Interviewer: The target is human Mucin-6 (MUC6): GHCSLEGGSFVTTFDARPYRFHGTCTYILLQSPQLPEDGALMAVYDKSGVSHSETSLVAVVYLSRQDKIVISQDEVVTNNGEAKWLPYKTRNITVFRQTSTHLQMATSFGLELVVQLRPIFQAYVTVGPQFRGQTRGLCGNFNGDTTDDFTTSMGIAEGTASLFVDSWRAGNCPAALERETDPCS

The starting design is a 91-residue helical minibinder: GSEELFERAKELIDRAIEAARRGDFEEAKRLLDEAFKLIEEAARRGLDEELIEALRYAAKLVREGIEAGNPKLIRLAKYLLMIVWWEVDRR

The predicted pose of the binder on its target:
């Protein structure tokens, strides 16, 4: 299965459903019981231009009980807040420079992440067949059916990307980050 | 309660990040000082130690970014704060 995060906040799900959204939050890309130690993949979006409606990917995060690996658009890789020289390896994860413009996170559990650093920060998520029907988040549910890829965190299939994306905000960011655009400013 | 203090401290840190991004370092420092007072009050009221450590870490990163003139540290604090809040909420 392939999920992509490309410029202008465009996403294509594991079931090949494309959509675009505008947001300045952290979102859950992928949760699955196939990821060890309560693992999750997350995407961070922030304002990217002069328009308030322009947002883009600024970091991708792999989170588990032991690791908090951040790959940022500033070409900095950290784990648990510490900057790492590449190649960087844990028990199940290796992060390395694939090319002069691309980084790769390879894992033993069927998740692969490729991050394009230049000219535009983009990400490409690949999961093995064991993930079929067992994913949640912005990359969809990987069940071969595009009509329910906009399933919210509450299990409701939505017809619009905005409600779907909003439901997958991580942590406390939804209220605080949305209020940064409060009309009084 | 102590949950209110946590949310207020977090909001002050977020505002300090925004002020620092604008270059308003006097305002950012003032907001961080206020956040630190709320963090210590929350600690006295028995707020969970992991939440207290998360708030202190985020505030420290912003302060260090301001002192070093390093915007990467300020952006990192923003990203790490969101991740830390996610870890807290997963429990």
């Amino acid at each position: 299965g392939h999920c992509s995060l490309e410029g202008g906040s465009f996403v294509t799900t594991f079931d090949a459903r494309p959509y675009r959204f505008h947001g300045t939050c952290t979102y859950i890309l992928l949760q699955s019981p196939q990821l060890p130690e309560d693992g999750a993949l997350m995407a961070v979006y922030d304002k990217s231009g002069v328009s308030h409606s322009e947002t883009s990917l600024v970091a991708v995060v792999y989170l588990s009980r032991q690791d908090k690996i951040v790959i940022s658009q500033d070409e900095v890789v950290t784990n648990n807040g510490e900057a790492k020289w590449l190649p960087y390896k844990t028990r199940n994860i290796t992060v390395f420079r694939q090319t002069s413009t691309h980084l790769q996170m390879a894992t033993s559990f069927g998740l692969e992440l490729v991050v394009q650093l230049r000219p535009i920060f983009q990400a490409y998520v690949t999961v093995g067949p064991q993930f079929r029907g067992q994913t949640r988040g912005l990359c969809g549910n990987f069940n071969g059916d595009t009509t329910d890829d906009f399933t919210t965190s509450m299990g409701i299939a939505e017809g619009t990307a905005s409600l779907f994306v909003d439901s997958w905000r991580a942590g406390n960011c939804p209220a605080a980050l949305e209020r940064e655009t409060d009309p009084c400013s | 309660g102590s949950e209110e203090l946590f949310e207020r401290a977090k909001e002050l840190i977020d505002r300090a990040i925004e002020a620092a991004r604008r270059g308003d370092f006097e305002e950012a420092k003032r907001l961080l000082d206020e956040a630190f007072k709320l963090i210590e009050e929350a600690a006295r009221r028995g707020l969970d130690e992991e939440l207290i450590e998360a708030l202190r870490y985020a505030a420290k990163l912003v302060r260090e970014g301001i002192e070093a003139g390093n915007p990467k540290l300020i952006r990192l604090a923003k990203y790490l704060l969101m991740i830390v809040w996610w870890e807290v909420d997963r429990r």

Which site are we discussing?

Designer: A set of target strands bearing Ile28, Met42, Val44, Leu63, Lys68 and Val70, with loops carrying Asp74, Asn80 and Ala170. All structures and effects of replacements here are inferred from computer predictions, not measured.

Interviewer: The first step is Met82→Gln, in the binder's fourth helix. Is it likely to harm binding?

Designer: The starting design has no reliable placement, so Met82 has no contacts to assign. The replacement is likely beneficial, and gives us a new parent sequence. Gln82 grazes target Thr26 and the Ala170 loop, an edge that may suit a polar group.

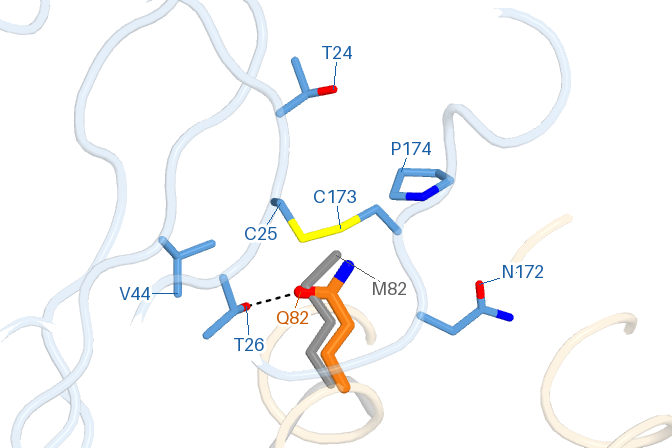
Met82→Gln near target Thr26 and Asn172, with the old side chain gray, the new one orange and target residues blue. Only one of the repeated predictions is pictured each time, with dashes for its possible hydrogen bonds; only those that persist from model to model count as bonds in the text.

Interviewer: Tyr79 touches target Val44 and Asp46, Leu80 meets Val70, and Trp86 covers Ile28 and Met42. Your verdict on Tyr79→Val, Leu80→Thr and Trp86→Phe: tighter, looser or the same?

Designer: Predicted looser, so the parent stays. No dependable pose remains, perhaps because shrinking three contact residues removes too much nonpolar surface.

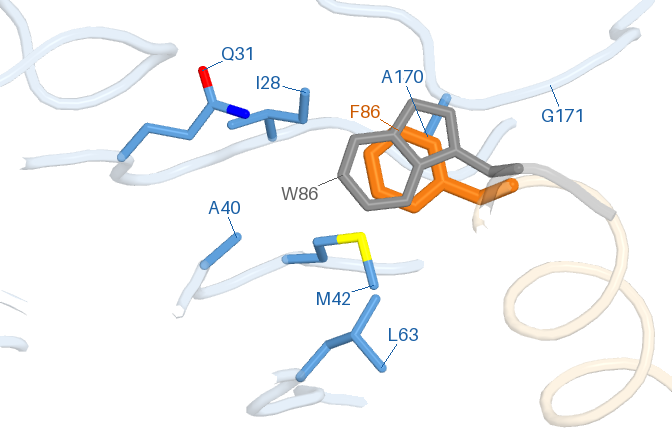
Trp86→Phe near target Ile28, Met42 and Ala170.

Interviewer: Rate Arg75→Asn, Leu76→Tyr, Tyr79→Phe, Ile83→Glu and Glu87→Tyr as positive, negative or null for affinity.

Designer: Arg75 skims target Asp46, to which Tyr79 hydrogen-bonds. Leu76 meets target Val70, Ile83 meets Met42 and Val61, and Glu87 pairs with Lys68. Strongly negative, most likely, and we keep the parent. The placement becomes uncertain, plausibly because a charge enters a greasy patch while a salt bridge disappears.

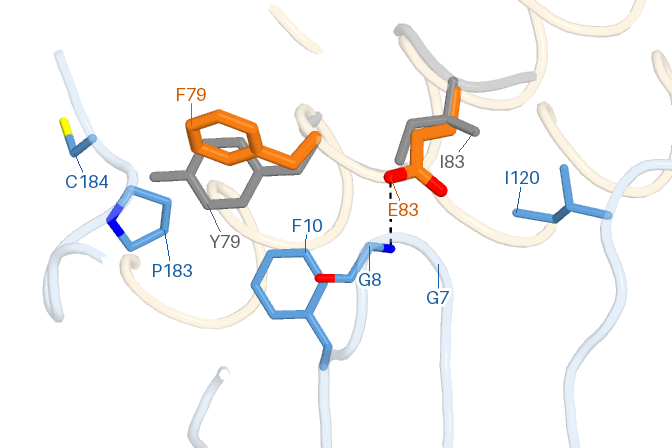
Tyr79→Phe and Ile83→Glu, with the old binder overlaid on the new pose, near target Phe10 and Ile120.

Interviewer: From those same parent contacts, would Leu76→Val, Tyr79→Trp, Gln82→Met, Ile83→Val and Trp86→Phe leave binding unaffected?

Designer: No, predicted binding rises greatly, and this becomes the parent. The binder shifts: Trp79 spreads across target Val44, Val58, Ala59, Val70 and Ser72, Val83 meets Met42, Leu63 and Lys68, and binder Tyr57 hydrogen-bonds to Asn80. The broad indole may cover that nonpolar surface better, though no single replacement can take the credit.

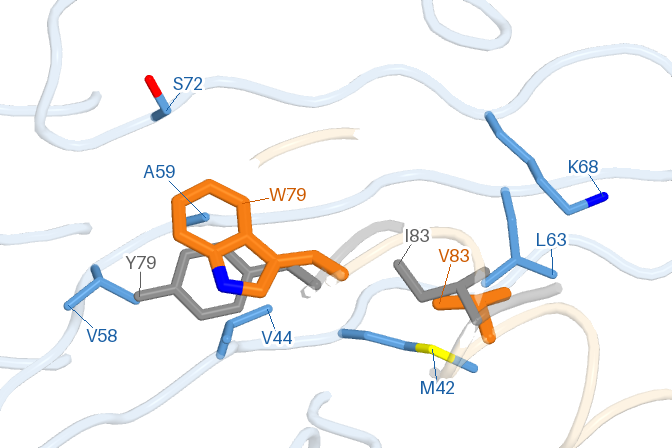
Tyr79→Trp and Ile83→Val near target Met42, Val44, Val58 and Leu63.

Interviewer: Arg75 now forms a salt bridge with target Asp74. What's Arg75→Gly likely to do to binding?

Designer: Likely diminish it sharply, so arginine stays. The binder has no convincing placement. Glycine removes the charge pair and tends to destabilize helices, and either could matter.

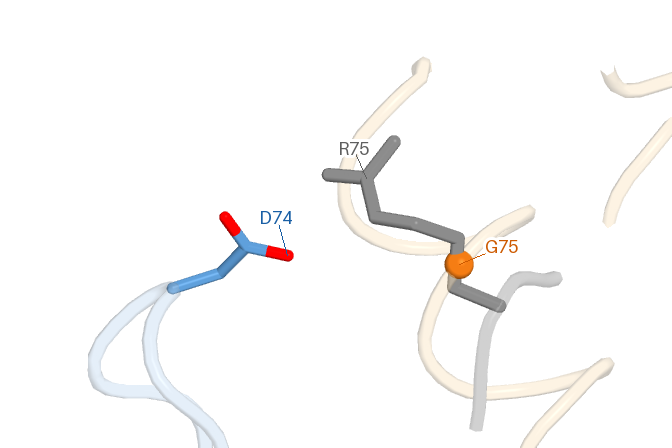
Arg75→Gly beside target Asp74.

Interviewer: Ala77 and Lys78 have no steady contacts, and Met82 brushes target Thr26 and Ala170. Predict the consequence of Ala77→Val, Lys78→Arg and Met82→Thr for engagement.

Designer: Probably stronger engagement, and all three carry forward. Thr82 still only skims the target and the other two stay clear, so the contacts don't explain the gain.

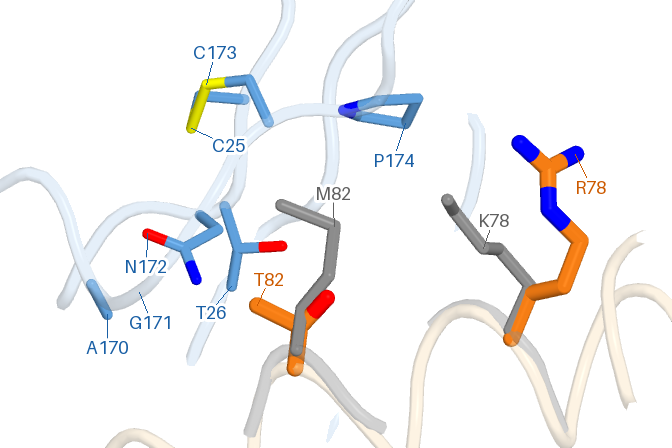
Met82→Thr and Lys78→Arg near target Thr26, Ala170 and Asn172.

Interviewer: Lys10 grazes target Asn172, Arg75 pairs with Asp74, and Arg78 has no regular partner. Are Lys10→His, Arg75→Tyr and Arg78→Phe likely to be harmful?

Designer: Yes, likely very harmful, and none is kept. The pose is again unreliable without Arg75, which fits a role for its salt bridge, although two other positive charges go too.

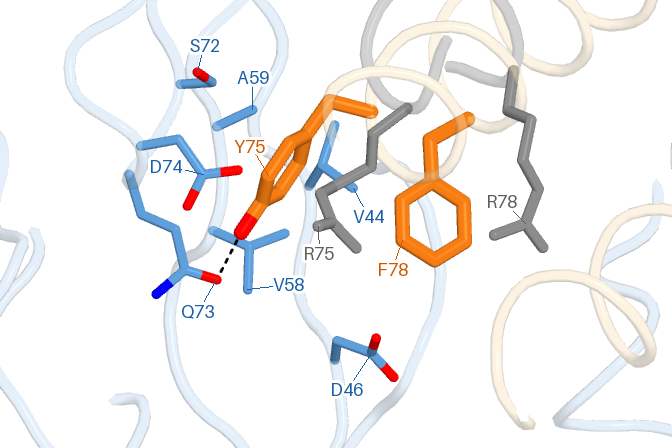
Arg75→Tyr and Arg78→Phe near target Asp46, Gln73 and Asp74.

Interviewer: Tighter, looser or the same for Leu61→Ser, Glu64→Arg, Lys72→His and Val83→Asp?

Designer: Leu61 brushes target Asn80, Glu64 lies near target Glu82, Lys72 rests on target Asp74 and Val76, and Val83 on Met42 and Leu63. Much looser in the prediction, so the parent stands. No trustworthy pose emerges. Burying aspartate against nonpolar residues probably outweighs any relief of the repulsion between the glutamates.

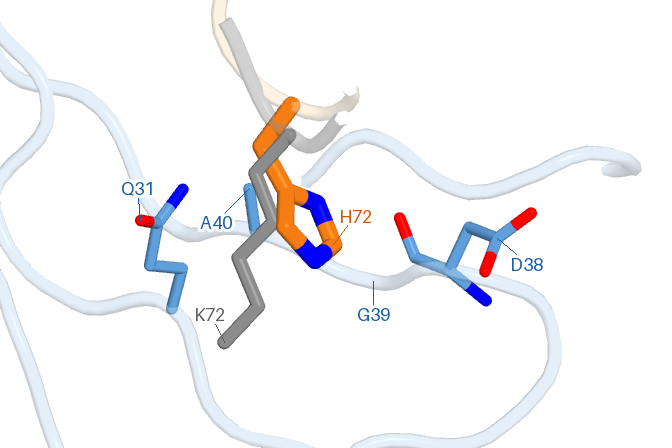
Lys72→His, with the old binder overlaid on the new pose, near target Gln31 and Asp38.

Interviewer: How do Glu50→Asp, Ala54→Asp, Gly65→Ala and Phe86→Trp rate for affinity? Only Phe86 has steady contacts, with target Ile28, Met42 and Ala170.

Designer: Slightly positive, most likely, making this the parent. Trp86 keeps the same partners. Its larger ring may fit more fully, or Ala65 may steady the third helix.

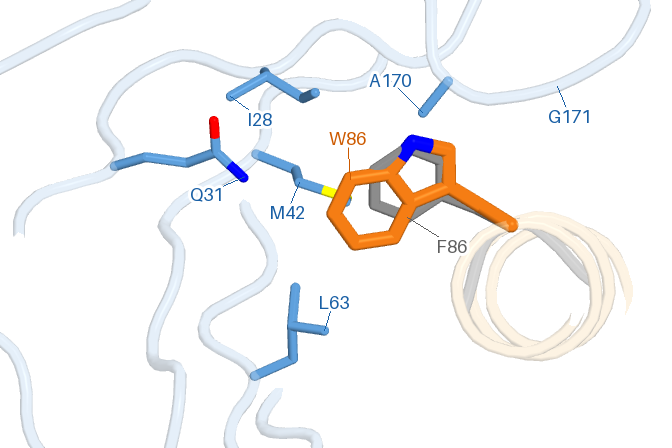
Phe86→Trp near target Ile28, Met42 and Ala170.

Interviewer: Would Asp50→Glu, Asp54→Glu and Val83→Ile leave binding unaffected? The aspartates are off the interface, while Val83 touches target Met42, Leu63 and Lys68.

Designer: Yes, predicted binding is essentially unaffected, and the parent stays. Ile83 trades target Lys68 for Val61, while binder Glu87 leaves Leu63, so gains and losses may cancel.

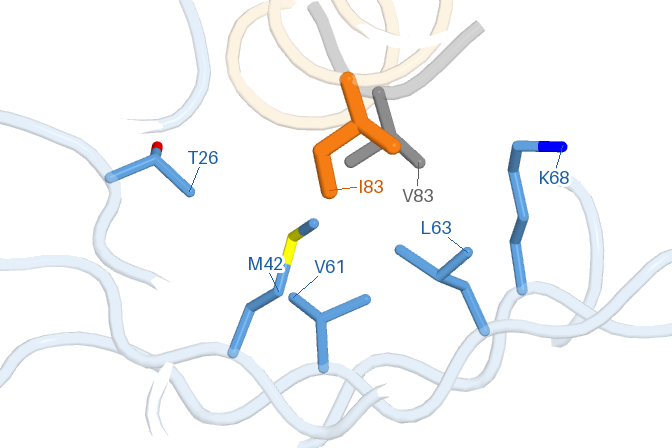
Val83→Ile near target Met42, Val61 and Leu63.

Interviewer: What are Lys29→Ala, in the second helix, Asp50→Glu and Asp54→Glu likely to do? None of these positions holds a steady contact.

Designer: Likely diminish binding, so they are dropped. They remain off the interface, yet Trp79 loses target Ser72 and Val83 loses Lys68. The effect seems indirect, and its cause is unclear.

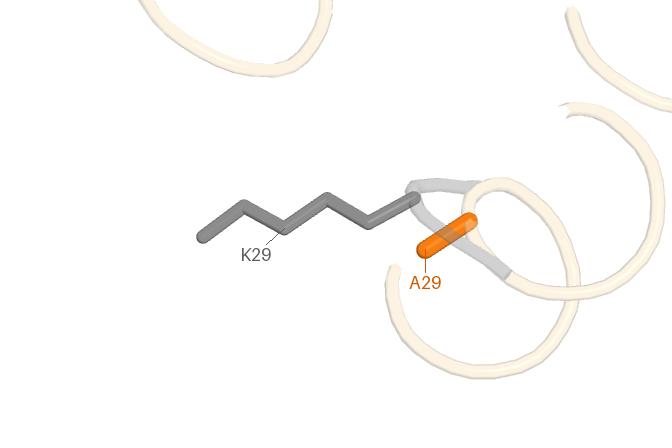
Lys29→Ala, with no target residue close enough to draw.

Interviewer: Asp54 has no partner, and Thr82 grazes target Thr26 and Ala170. Predict engagement after Asp54→Glu and Thr82→Val.

Designer: Probably no change, and we retain the parent. Valine is about threonine's size and makes similarly glancing contact, which may be why.

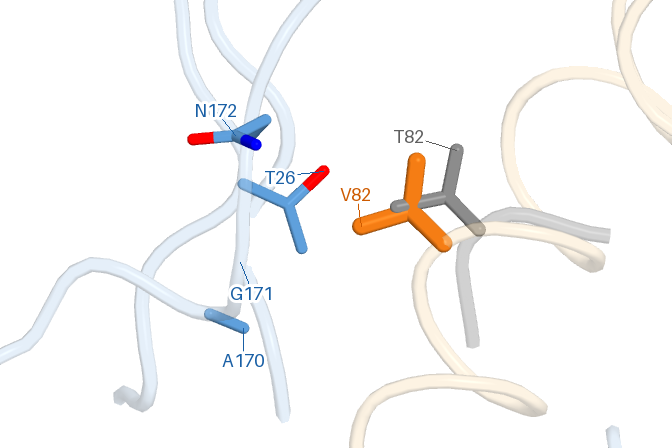
Thr82→Val near target Thr26, Ala170 and Asn172.

Interviewer: From the same parent, is Thr82→Val with Asp50→Glu, also off the interface, likely to be harmful?

Designer: No, likely beneficial, and both join the parent sequence. Val82 still touches lightly, while Trp86 gains target Leu63. That packing may help, but given the previous step, valine alone doesn't account for the result.

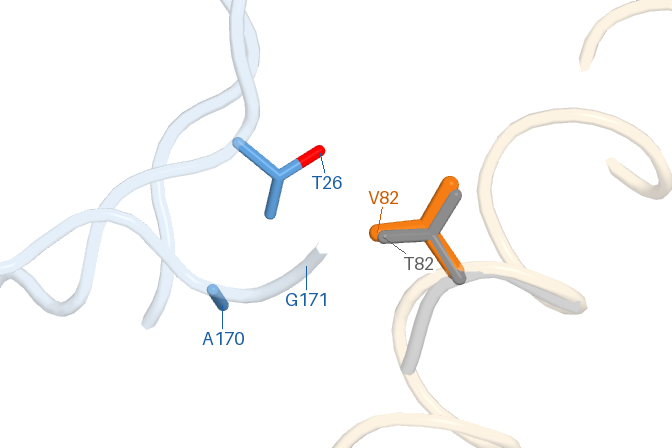
Thr82→Val near target Thr26, Ala170 and Gly171.

Interviewer: Asp54 is free, Val82 skims the target's Ala170 loop, and Val84 leans on Lys68. Your verdict on Asp54→Glu, Val82→Thr and Val84→Leu?

Designer: Predicted much looser, so the parent holds. Leu84 still reaches target Lys68, but Val83 loses it, and Tyr57 no longer packs against Asn80. The longer leucine might disturb its neighbours' fit, though it isn't tested alone.

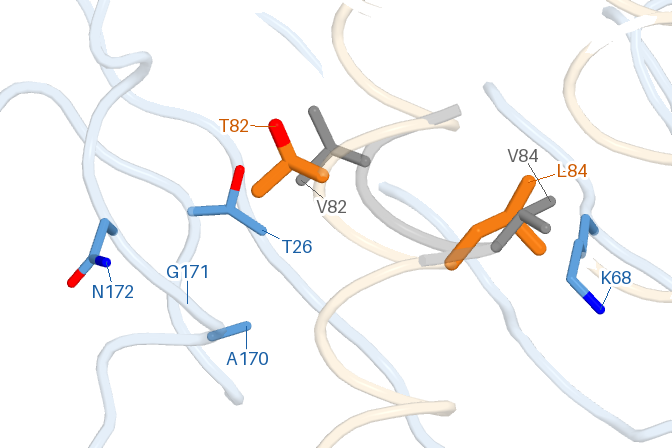
Val82→Thr and Val84→Leu near target Thr26, Lys68 and Ala170.

Interviewer: Rate Asp54→Glu and Val82→Thr again, now with Trp85→Leu. Trp85 has no lasting target contact.

Designer: Strongly negative, most likely, and not adopted. The pose moves, separating binder Val76 from target Thr78, Trp79 from Ser72, and Leu80 from Val70. Trp85 may support the binding helix from within the binder.

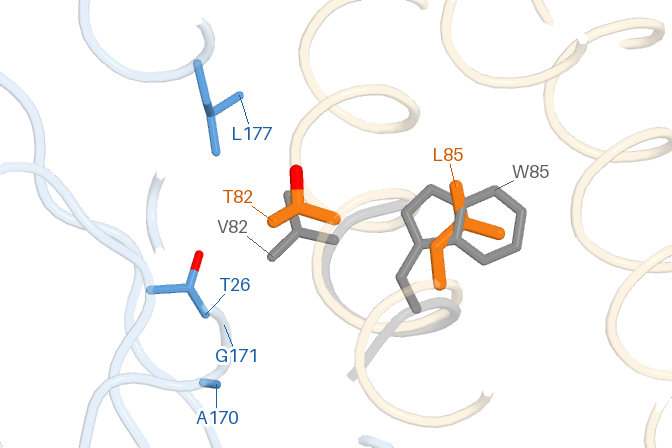
Val82→Thr and Trp85→Leu near target Thr26, Ala170 and Leu177.

Interviewer: Trp86 lies against target Ile28, Met42, Leu63 and Ala170. Would Trp86→Leu leave binding unaffected?

Designer: No, binding is expected to drop, so tryptophan stays. Leucine reaches target Thr26 but loses Ile28, the binder shifts, and Tyr57 loses its hydrogen bond to Asn80. This patch seems to prefer a broad aromatic ring.

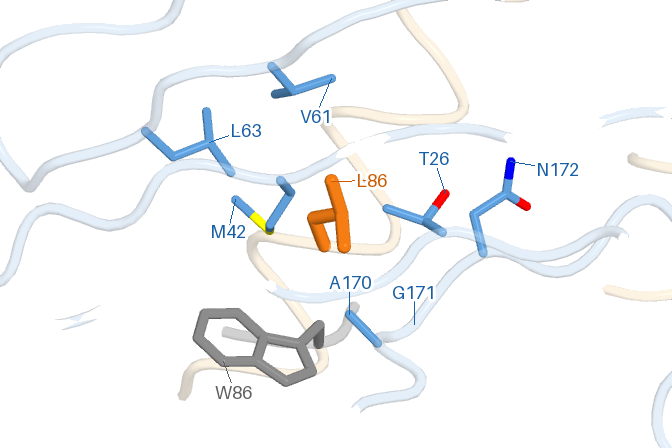
Trp86→Leu near target Thr26, Met42 and Leu63.

Interviewer: Binder Val76 touches target Val70 and Thr78, and Val83 touches Met42, Leu63 and Lys68. Predict engagement after Val76→Ile and Val83→Ile.

Designer: Probably weaker, and the valines remain. Both isoleucines reach additional target residues, but Trp86 and Glu87 lose Leu63. Ile83 was tolerated earlier, so the cost may come from Ile76 or from their combined bulk.

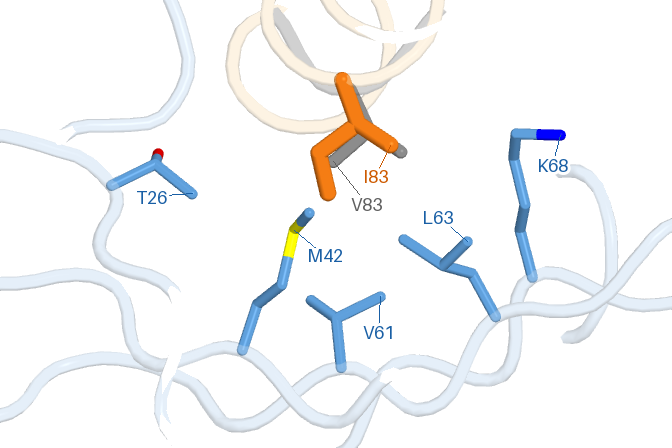
Val83→Ile near target Thr26, Met42, Val61 and Leu63.

Interviewer: Which design comes out best overall?

Designer: The parent formed by Asp50→Glu with Thr82→Val, which has a confidently modelled interface and is predicted to bind far better than the start: GSEELFERAKELIDRAIEAARRGDFEEAKRLLDEAFKLIEEAARRGLDEELIEDLRYAAKLVREAIEAGNPKLIRVVRWLLVVVWWEVDRR

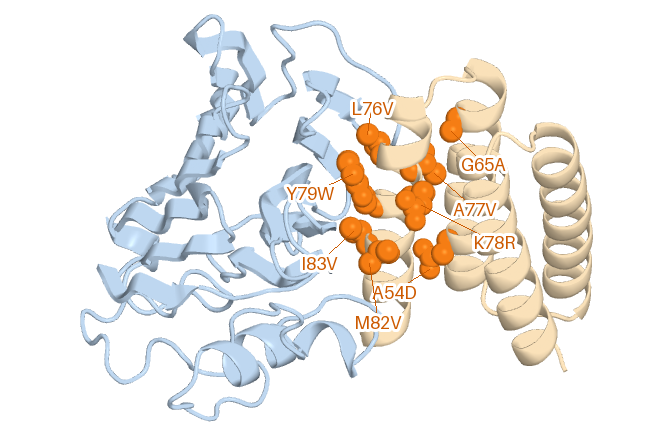
The final complex, with the target pale blue, the binder pale orange and side chains that differ from the start as orange spheres.

Interviewer: What does this target want from a binder?

Designer: The predictions favor a nonpolar face on the fourth helix, laid across the target's strands. Large aromatics suit two positions: Trp79 over target Val44, Val58 and Ala59, and Trp86 over Ile28, Met42 and Leu63. Aliphatic residues complete the binder's face, with compact valines at 76, 83 and 84 and leucine at 80. Polar partners surround it: Arg75 pairs with target Asp74, Glu87 with Lys68, and Tyr57 hydrogen-bonds to Asn80.

The predictions argue most directly against glycine at 75 and leucine at 86. Combined replacements also suggest avoiding acids at 83, enlarging 76 and 83 together, and leucine at 84 or 85. A residue with no target contact may still matter, and extra contacts need not improve predicted binding.